The target is a PepSY domain-containing protein from Archaea.

Target sequence: MSNISNNSAQKIALEYLRKRKNTEKAEVSMVENKNGVWVIRGTCPIDLEGHPWAEKFEVVIDQKGKIISSDFSLL

Starting antibody Fv, numbered sequentially along each chain: VH: EVQLVESGGGVVQPGGSLRLSCVASGFTFTEGEINWVRQAPGKGLEWVAFVLLPFNEKYYAESVRGRFTISRDDSKNTVFLQMDSLRPEDTAIYYCAKMDVVSRGGRYAFFLAHWGQGTLVTVSS VL: QSALTQPASVSGSPGQSITISCTGTTSDVGNFDTVSWYQQHPGKAPKAIIFDVSQRMSGISNRFSGSKFGNTASLTISGLQAEDEADYYCAALGKKGDLLFGGGTKVTVL

Backbone model:
Amino acid sequence: MSNISNNSAQKIALEYLRKRKNTEKAEVSMVENKNGVWVIRGTCPIDLEGHPWAEKFEVVIDQKGKIISSDFSLL
Amino acid sequence: EVQLVESGGGVVQPGGSLRLSCVASGFTFTEGEINWVRQAPGKGLEWVAFVLLPFNEKYYAESVRGRFTISRDDSKNTVFLQMDSLRPEDTAIYYCAKMDVVSRGGRYAFFLAHWGQGTLVTVSS
Amino acid sequence: QSALTQPASVSGSPGQSITISCTGTTSDVGNFDTVSWYQQHPGKAPKAIIFDVSQRMSGISNRFSGSKFGNTASLTISGLQAEDEADYYCAALGKKGDLLFGGGTKVTVL
């Protein structure tokens, strides 16, 4: 049971966003390891009543690849 | 404070090209939506195009599709409008403007909250 | 031809109220509360004054108010003052998510 890598954490976050936000266009802007957890931030698209827009996301993933939390806010 | 400054306008013959610049400040550039809006002399406002910077998604009015192209240089906080195959009816002041969204009561309001001063493009023989 | 219909001009005397109409379709003004209004003085850039049909931008006098009924949005200027003499444009999102402008209304203060 090895700790996941930076690349694995990003893939896990993007797959989570693909399912939760129905998008393959999420873009990662920051990946940090803080106190043994991965914090992944970026932007994902959102459709607001027919107009394209974006949300900031933060996905927190533990050392084993489990999603601890996620948060989204409009740009 | 959000500020937008256009440049690159000038006089050109029909069929010619110009590139306009919109230098932006006062917000995280890669998180914005920048619109181009033009105004022919003595006429009203006409939406031209926008780019949603987070995903580089570009949208164009039918009147300019295929002739105008948006690009950007993130290191300079600049959006460009490349205008090719220019026609006399493209003569206008060109503004860049930033779209804002506000969420109210489960609804969304979009409006061009910030505008530049404009740059004049004249297409004449 | 503008996507949204505004009167070409409206005039009033100081102290009066005037109303500018902005008529679209069910697909833009009618179904969405995304109407915004812009004021443009001669030689100046437009500035937003009203968004979300009726919400004033910060610093905009309460003499400006907005409303909507059916496919028509309205901007009302009460207590008309000389500084209100300008061109006014409505805008709304169209069904393709594009931005639609009205043709503009020249307000003259007599």

All structures and binding effects here are model predictions, and experiments might show something different.

## Round 1

Heavy-chain Ser103Glu + Tyr108Arg + Phe110His comes out behind the parent, the starting design, in the prediction. In the parent's CDR-H3, Tyr108 lies against target Leu48, Glu49 and Leu74, Phe110 meets target Leu48 and His51, and Ser103 only grazes target Leu74. The variant cannot be placed reliably, perhaps because charged and polar groups suit this leucine-rich patch poorly.

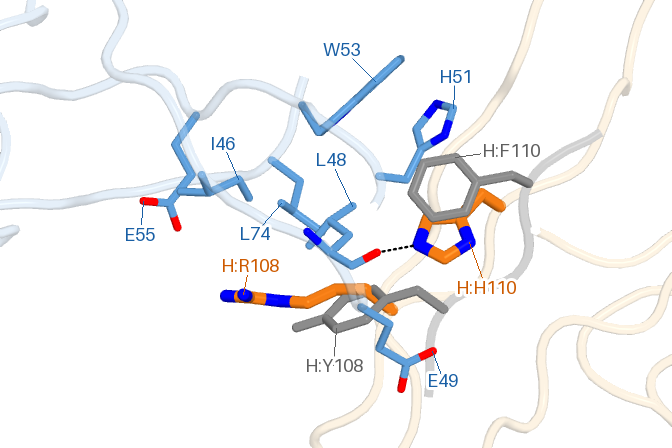
Heavy-chain Tyr108Arg + Phe110His near target Leu48, Glu49, His51 and Leu74, with old side chains gray, new ones orange and target residues blue. Here and below, any dashes link polar atoms that lie close in one sampled model; the discussion ignores those that don't recur across predictions.

## Round 2

Heavy-chain Glu31Ala + Glu33Tyr + light-chain Gly97Pro is predicted to bind much more weakly, and its position on the target is uncertain. In the parent's CDR-H1, Glu31 forms a salt bridge with target Lys56 and touches target Leu75. Heavy-chain Glu33 and the backbone of light-chain Gly97 both hydrogen-bond to target His51. A bulky ring and a rigid proline could disturb those two bonds.

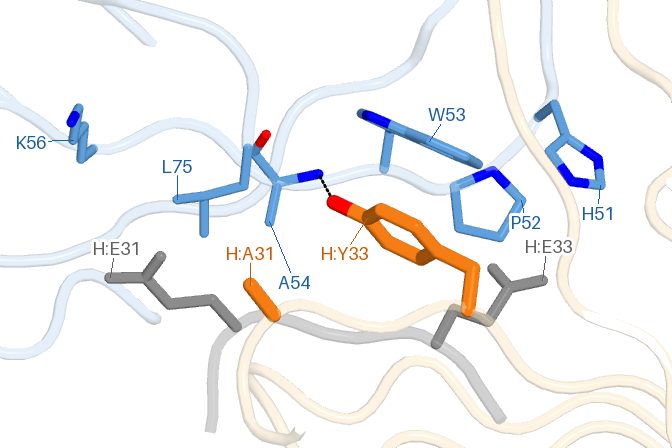
Heavy-chain Glu31Ala + Glu33Tyr beside target His51, Trp53, Lys56 and Leu75.

## Round 3

The prediction puts heavy-chain Phe55Thr + Glu57Asp + Phe110His far behind, with no dependable binding geometry. Phe55, in CDR-H2, normally spreads across target Glu27, Thr43, Cys44, Pro45 and Ala54, a surface threonine is probably too small to cover. Aspartate keeps the charge of Glu57 but may not reach its partner, target Lys25. Position 110 again loses its nonpolar ring.

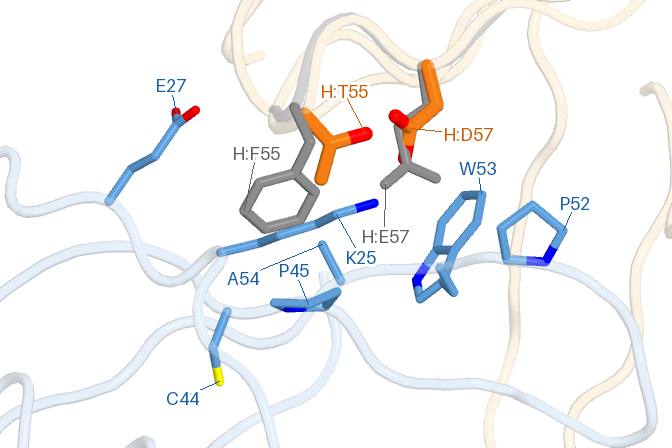
Heavy-chain Phe55Thr + Glu57Asp, laid onto the parent's pose, near target Lys25, Glu27, Pro45 and Ala54.

## Round 4

With heavy-chain Glu33Leu + Phe55Asp + light-chain Gly97Leu, predicted binding is much weaker and the complex is poorly defined. Leucine cannot make the side-chain hydrogen bond that Glu33 offers target His51, and it may crowd the CDR-L3 backbone at light-chain 97. Aspartate replaces the broad Phe55 ring with a negative charge that would sit near target Glu27.

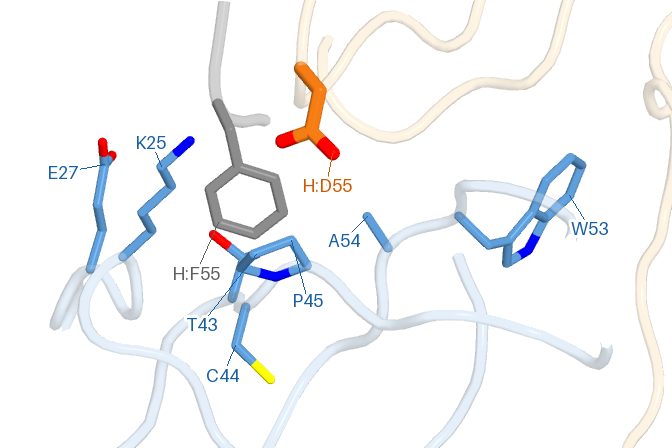
Heavy-chain Phe55Asp with target Glu27, Thr43, Cys44, Pro45 and Ala54.

## Round 5

Heavy-chain Phe55Asn + Glu57Met + Tyr108His comes out far behind in the prediction. Methionine cannot form a salt bridge with target Lys25, while asparagine and histidine offer less nonpolar surface than the rings that cover target Pro45 and Leu48. Any of these could matter, and the modelled complex is too uncertain to separate them.

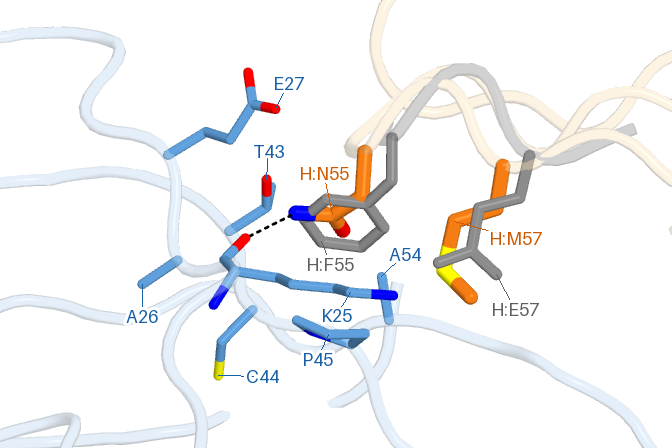
Heavy-chain Phe55Asn + Glu57Met near target Lys25, Glu27 and Pro45.

## Round 6

Heavy-chain Glu31Val + Phe55Trp + Val101Trp is predicted to bind far more weakly. Val101, in CDR-H3, already touches target Trp53, and Phe55 already lies against the target strands, so two tryptophans may be more than the interface can hold. Valine also removes the charge facing target Lys56. No trustworthy structure emerges to show which change matters.

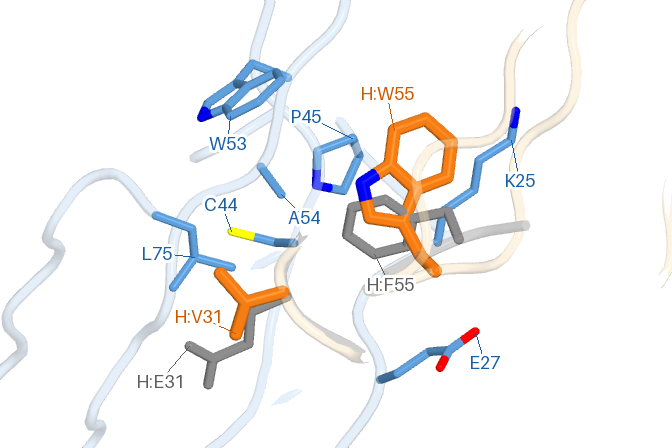
Heavy-chain Glu31Val + Phe55Trp beside target Glu27, Pro45, Ala54 and Leu75.

## Round 7

For heavy-chain Leu52Trp + light-chain Leu93Thr + Gly97Thr, the prediction is much weaker binding, without a settled orientation. The parent's heavy-chain Leu52 rests on target Pro52 and Trp53, where tryptophan may be too large. Light-chain Leu93 and Gly97 both meet target His51, and branched threonines could alter how CDR-L3 fits around it.

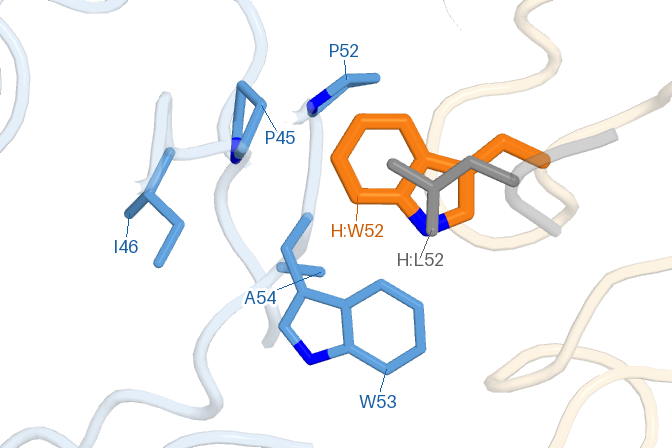
Heavy-chain Leu52Trp near target Pro52, Trp53 and Ala54.

## Round 8

Heavy-chain Leu52Gly + Phe55Tyr + Phe110Ser falls far behind in the prediction and cannot be located confidently on the target. Glycine and serine strip away side chains that cover target Leu48, His51, Pro52 and Trp53. Tyrosine adds only a hydroxyl at position 55, but alongside two such large losses its own effect cannot be read.

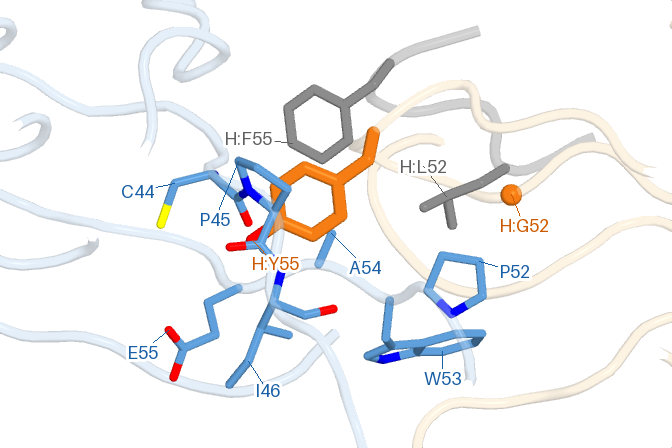
Heavy-chain Leu52Gly + Phe55Tyr, laid onto the parent's pose, with target Pro45, Pro52, Trp53 and Ala54.

## Round 9

Heavy-chain Pro54Asn + light-chain Leu93Tyr + Lys96Gln comes out about level in the prediction, and the parent stays. Heavy-chain Asn54 touches target Ala54 as proline did, and light-chain Tyr93 takes over the contact with target His51. Light-chain Gln96 brushes target Gly50, where lysine had no steady partner, while heavy-chain Met99 loses touch with target Trp53. The substituted positions appear to tolerate some variation.

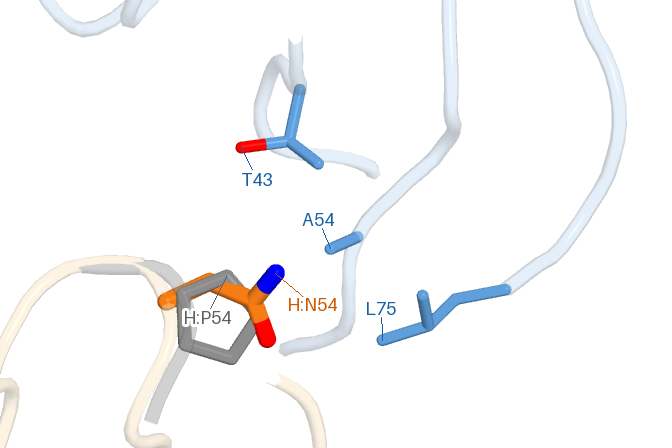
Heavy-chain Pro54Asn beside target Thr43, Ala54 and Leu75.

## Round 10

Heavy-chain Phe50Thr + Phe55Leu + Tyr108Asn is predicted to bind much more weakly, leaving no credible complex. Three aromatic rings go at once: Phe50 from target His51 and Pro52, Phe55 from the surface around target Pro45, and Tyr108 from target Leu48, Glu49 and Leu74. Leucine remains hydrophobic, but the smaller side chains together probably cover too little.

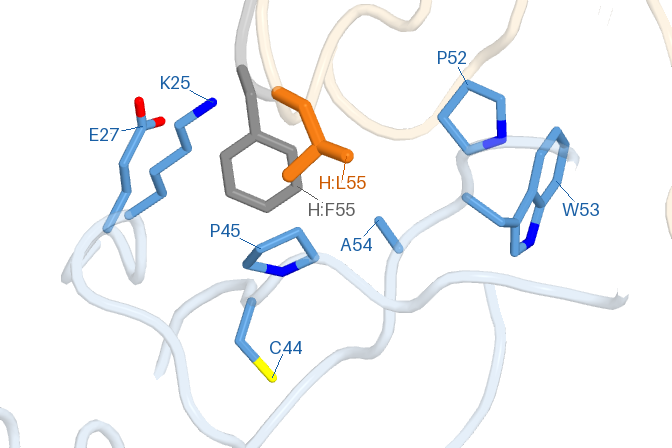
Heavy-chain Phe55Leu, laid onto the parent's pose, near target Glu27, Cys44, Pro45 and Ala54.

## Round 11

The prediction places heavy-chain Glu33Tyr + Arg107Tyr + Phe110Val well behind the parent, by a wide margin. Tyr33 may again be too bulky between target His51 and Trp53, and valine has less reach than Phe110 toward target Leu48 and His51. Arg107 only skims target Glu49 in the parent. The variant's own contacts cannot be assigned reliably.

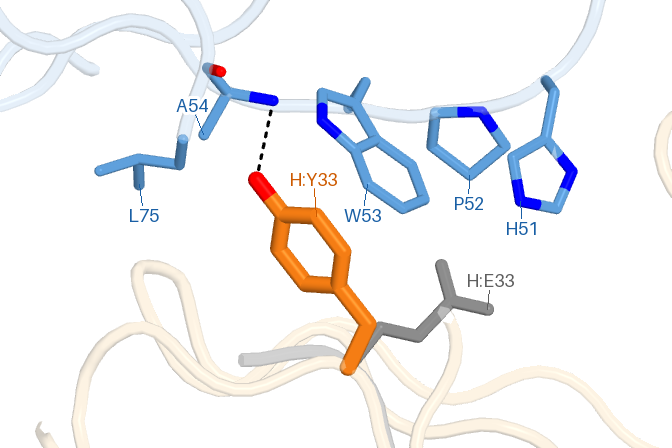
Heavy-chain Glu33Tyr with target His51, Pro52 and Trp53.

## Round 12

Heavy-chain Phe50Tyr + Val101Ala + light-chain Leu93Gln comes out far ahead in the prediction and becomes the parent. Light-chain Gln93 trades leucine's contact with target His51 for hydrogen bonding to the backbone of target Leu48 and Glu49. Heavy-chain Ala101 still touches target Trp53, and heavy-chain Tyr50 keeps target His51 but loses Pro52.

Unchanged heavy-chain residues adjust too. Arg107 gains a salt bridge with target Glu49, Tyr108 shifts its packing from target Glu49 to Ile46, and Glu33 keeps its hydrogen bond to target His51 without packing against it. The new polar bonds plausibly explain the gain, and the smaller alanine may let CDR-H3 settle, but no substitution is tested alone.

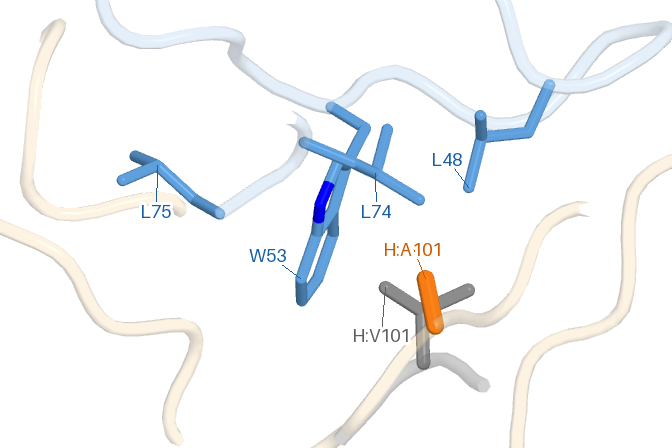
Heavy-chain Val101Ala near target Leu48, Trp53, Leu74 and Leu75.

## Round 13

Against the new parent, heavy-chain Tyr59Ile + Val102Met + Ser103Met is predicted to bind far more weakly, with no clear docking arrangement. Isoleucine removes the ring that rests on target Pro52, a favorable pairing for proline. Val102 and Ser103 make only marginal contact with target Leu74, and longer methionines might crowd that edge or reshape CDR-H3.

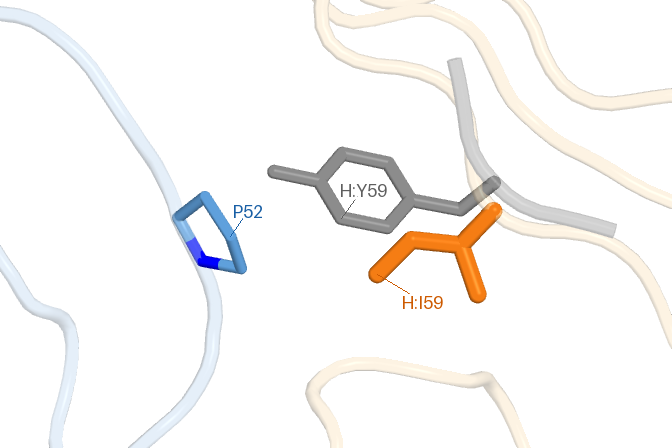
Heavy-chain Tyr59Ile, laid onto the parent's pose, beside target Pro52.

## Round 14

Heavy-chain Tyr50Asn + Phe110Ala + light-chain Gln93His ends up far behind in the prediction. Heavy-chain Asn50 and Ala110 scarcely reach target His51, which both rings had covered. Light-chain His93 lies against that histidine but gives up glutamine's bonds to the target backbone. The antibody shifts, losing the salt bridge from heavy-chain Glu57 to target Lys25 and the bond from light-chain Gly97 to target His51. The residues around target His51 therefore seem to position the whole interface.

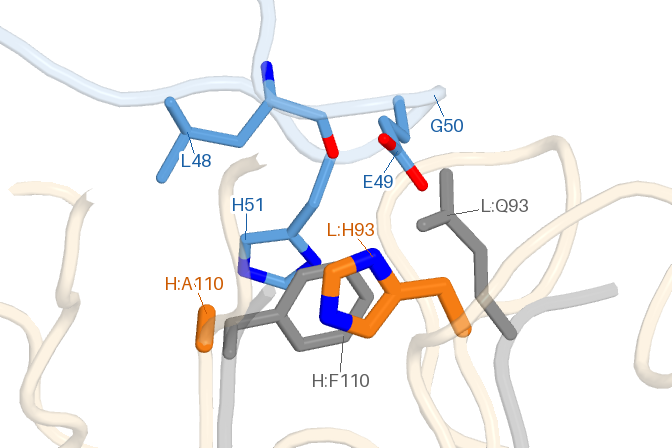
Light-chain Gln93His + heavy-chain Phe110Ala with target Leu48, Glu49, Gly50 and His51.

## Round 15

Much weaker binding is predicted for heavy-chain Tyr50Asp + Leu52Phe + Phe110Leu, and its placement is unresolved. The two rings against target His51 again disappear, one giving way to a charge that may be costly to bury. Phenylalanine could also overfill the space Leu52 occupies against target Pro52 and Trp53.

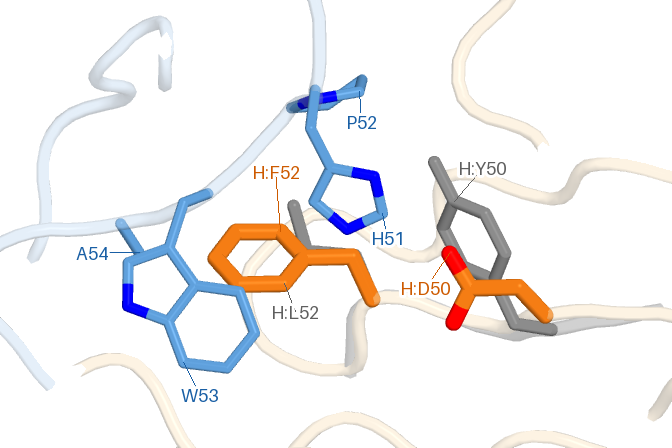
Heavy-chain Tyr50Asp + Leu52Phe, laid onto the parent's pose, near target His51, Pro52 and Trp53.

## Round 16

Heavy-chain Glu31Leu + Glu33Gln + Tyr50Phe is predicted to bind more tightly and becomes the parent. Gln33 keeps glutamate's hydrogen bond to target His51 and its contact with Trp53, and adds a bond to the backbone of target Pro52. Its amide can donate a hydrogen to a carbonyl, which a carboxylate cannot. Restored Phe50 covers target Pro52 as well as His51.

Leu31 keeps the contact with target Leu75 but gives up the salt bridge to target Lys56, so that bridge appears dispensable here. The return to Phe50 also suggests that round 12's gain does not depend on tyrosine, although the individual contributions remain unseparated.

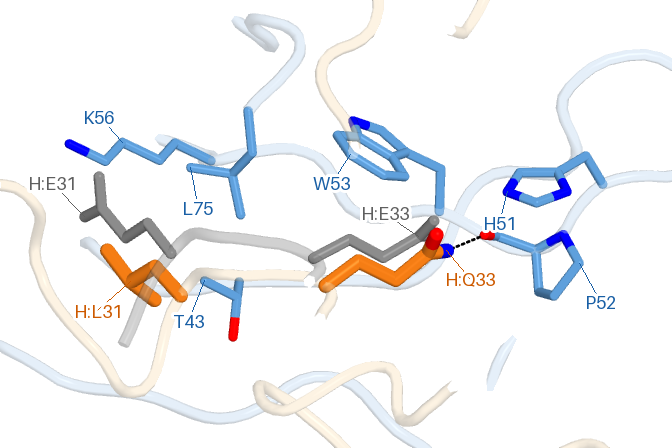
Heavy-chain Glu31Leu + Glu33Gln with target His51, Pro52, Trp53, Lys56 and Leu75.

## Round 17

Heavy-chain Tyr59Asp + Tyr108Arg + light-chain Phe32Ile comes out far behind in the prediction, without a reliable structure. In the parent, heavy-chain Tyr108 covers target Ile46, Leu48 and Leu74 while its backbone bonds to target Glu49. Heavy-chain Tyr59 rests on target Pro52, and light-chain Phe32, in CDR-L1, on target Glu49. Losing all three rings, two of them to charges, probably costs too much nonpolar contact.

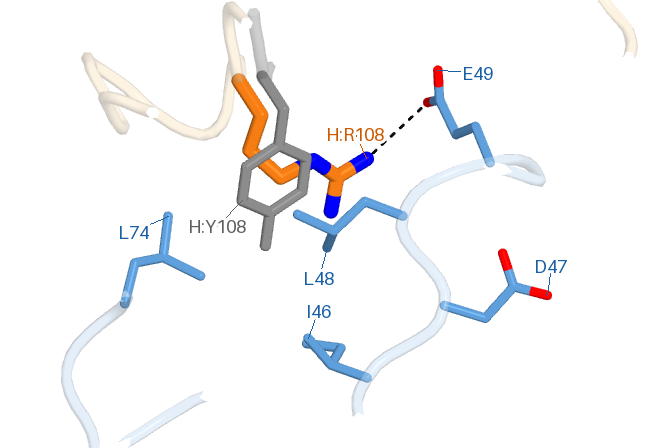
Heavy-chain Tyr108Arg near target Ile46, Leu48, Glu49 and Leu74.

## The resulting design

The best design is that of round 16, carrying heavy-chain Glu31Leu + Glu33Gln + Val101Ala + light-chain Leu93Gln. It comes out far ahead of the start in the prediction, with a confidently modelled interface.

Final sequence: VH: EVQLVESGGGVVQPGGSLRLSCVASGFTFTLGQINWVRQAPGKGLEWVAFVLLPFNEKYYAESVRGRFTISRDDSKNTVFLQMDSLRPEDTAIYYCAKMDAVSRGGRYAFFLAHWGQGTLVTVSS VL: QSALTQPASVSGSPGQSITISCTGTTSDVGNFDTVSWYQQHPGKAPKAIIFDVSQRMSGISNRFSGSKFGNTASLTISGLQAEDEADYYCAAQGKKGDLLFGGGTKVTVL

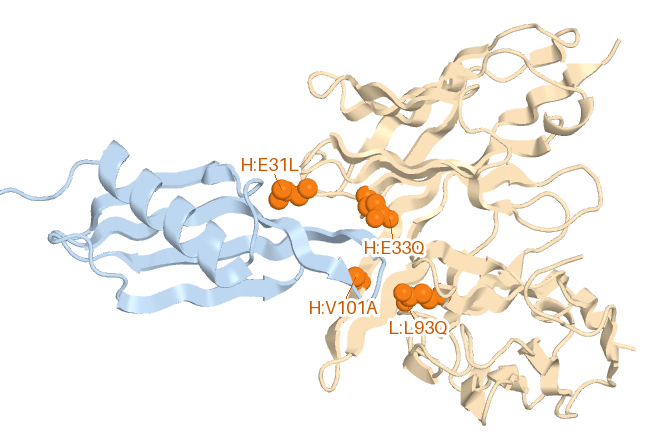
The whole final complex, with the target pale blue, the binder pale orange and side chains that differ from the start as orange spheres.

## What the target wants

The predictions favor a binder that surrounds the target segment from Leu48 to Trp53 with aromatic rings and well-placed hydrogen bonds. Heavy-chain 50 suits phenylalanine or tyrosine, joining Phe110 against target His51, while heavy-chain Leu52 and Tyr59 cover target Pro52. On the flanks, heavy-chain Phe55 spans the surface around target Pro45, and Tyr108 covers target Ile46, Leu48 and Leu74. Every variant replacing heavy-chain 52, 55, 59, 108 or 110 is predicted to bind more weakly, though always alongside other substitutions.

The favored polar residues are glutamines at heavy-chain 33 and light-chain 93, both of which reach the target backbone. Light-chain Gly97 is best kept for its backbone bond to target His51, as are heavy-chain Glu57 and Arg107 for their salt bridges to target Lys25 and Glu49. Small alanine suffices at heavy-chain 101, and leucine can replace the charge at heavy-chain 31.

The predictions argue against extra bulk around target Trp53 at heavy-chain 33, 52 and 101, against larger residues at light-chain 97, and against exchanging the interface's aromatic rings for small or charged side chains.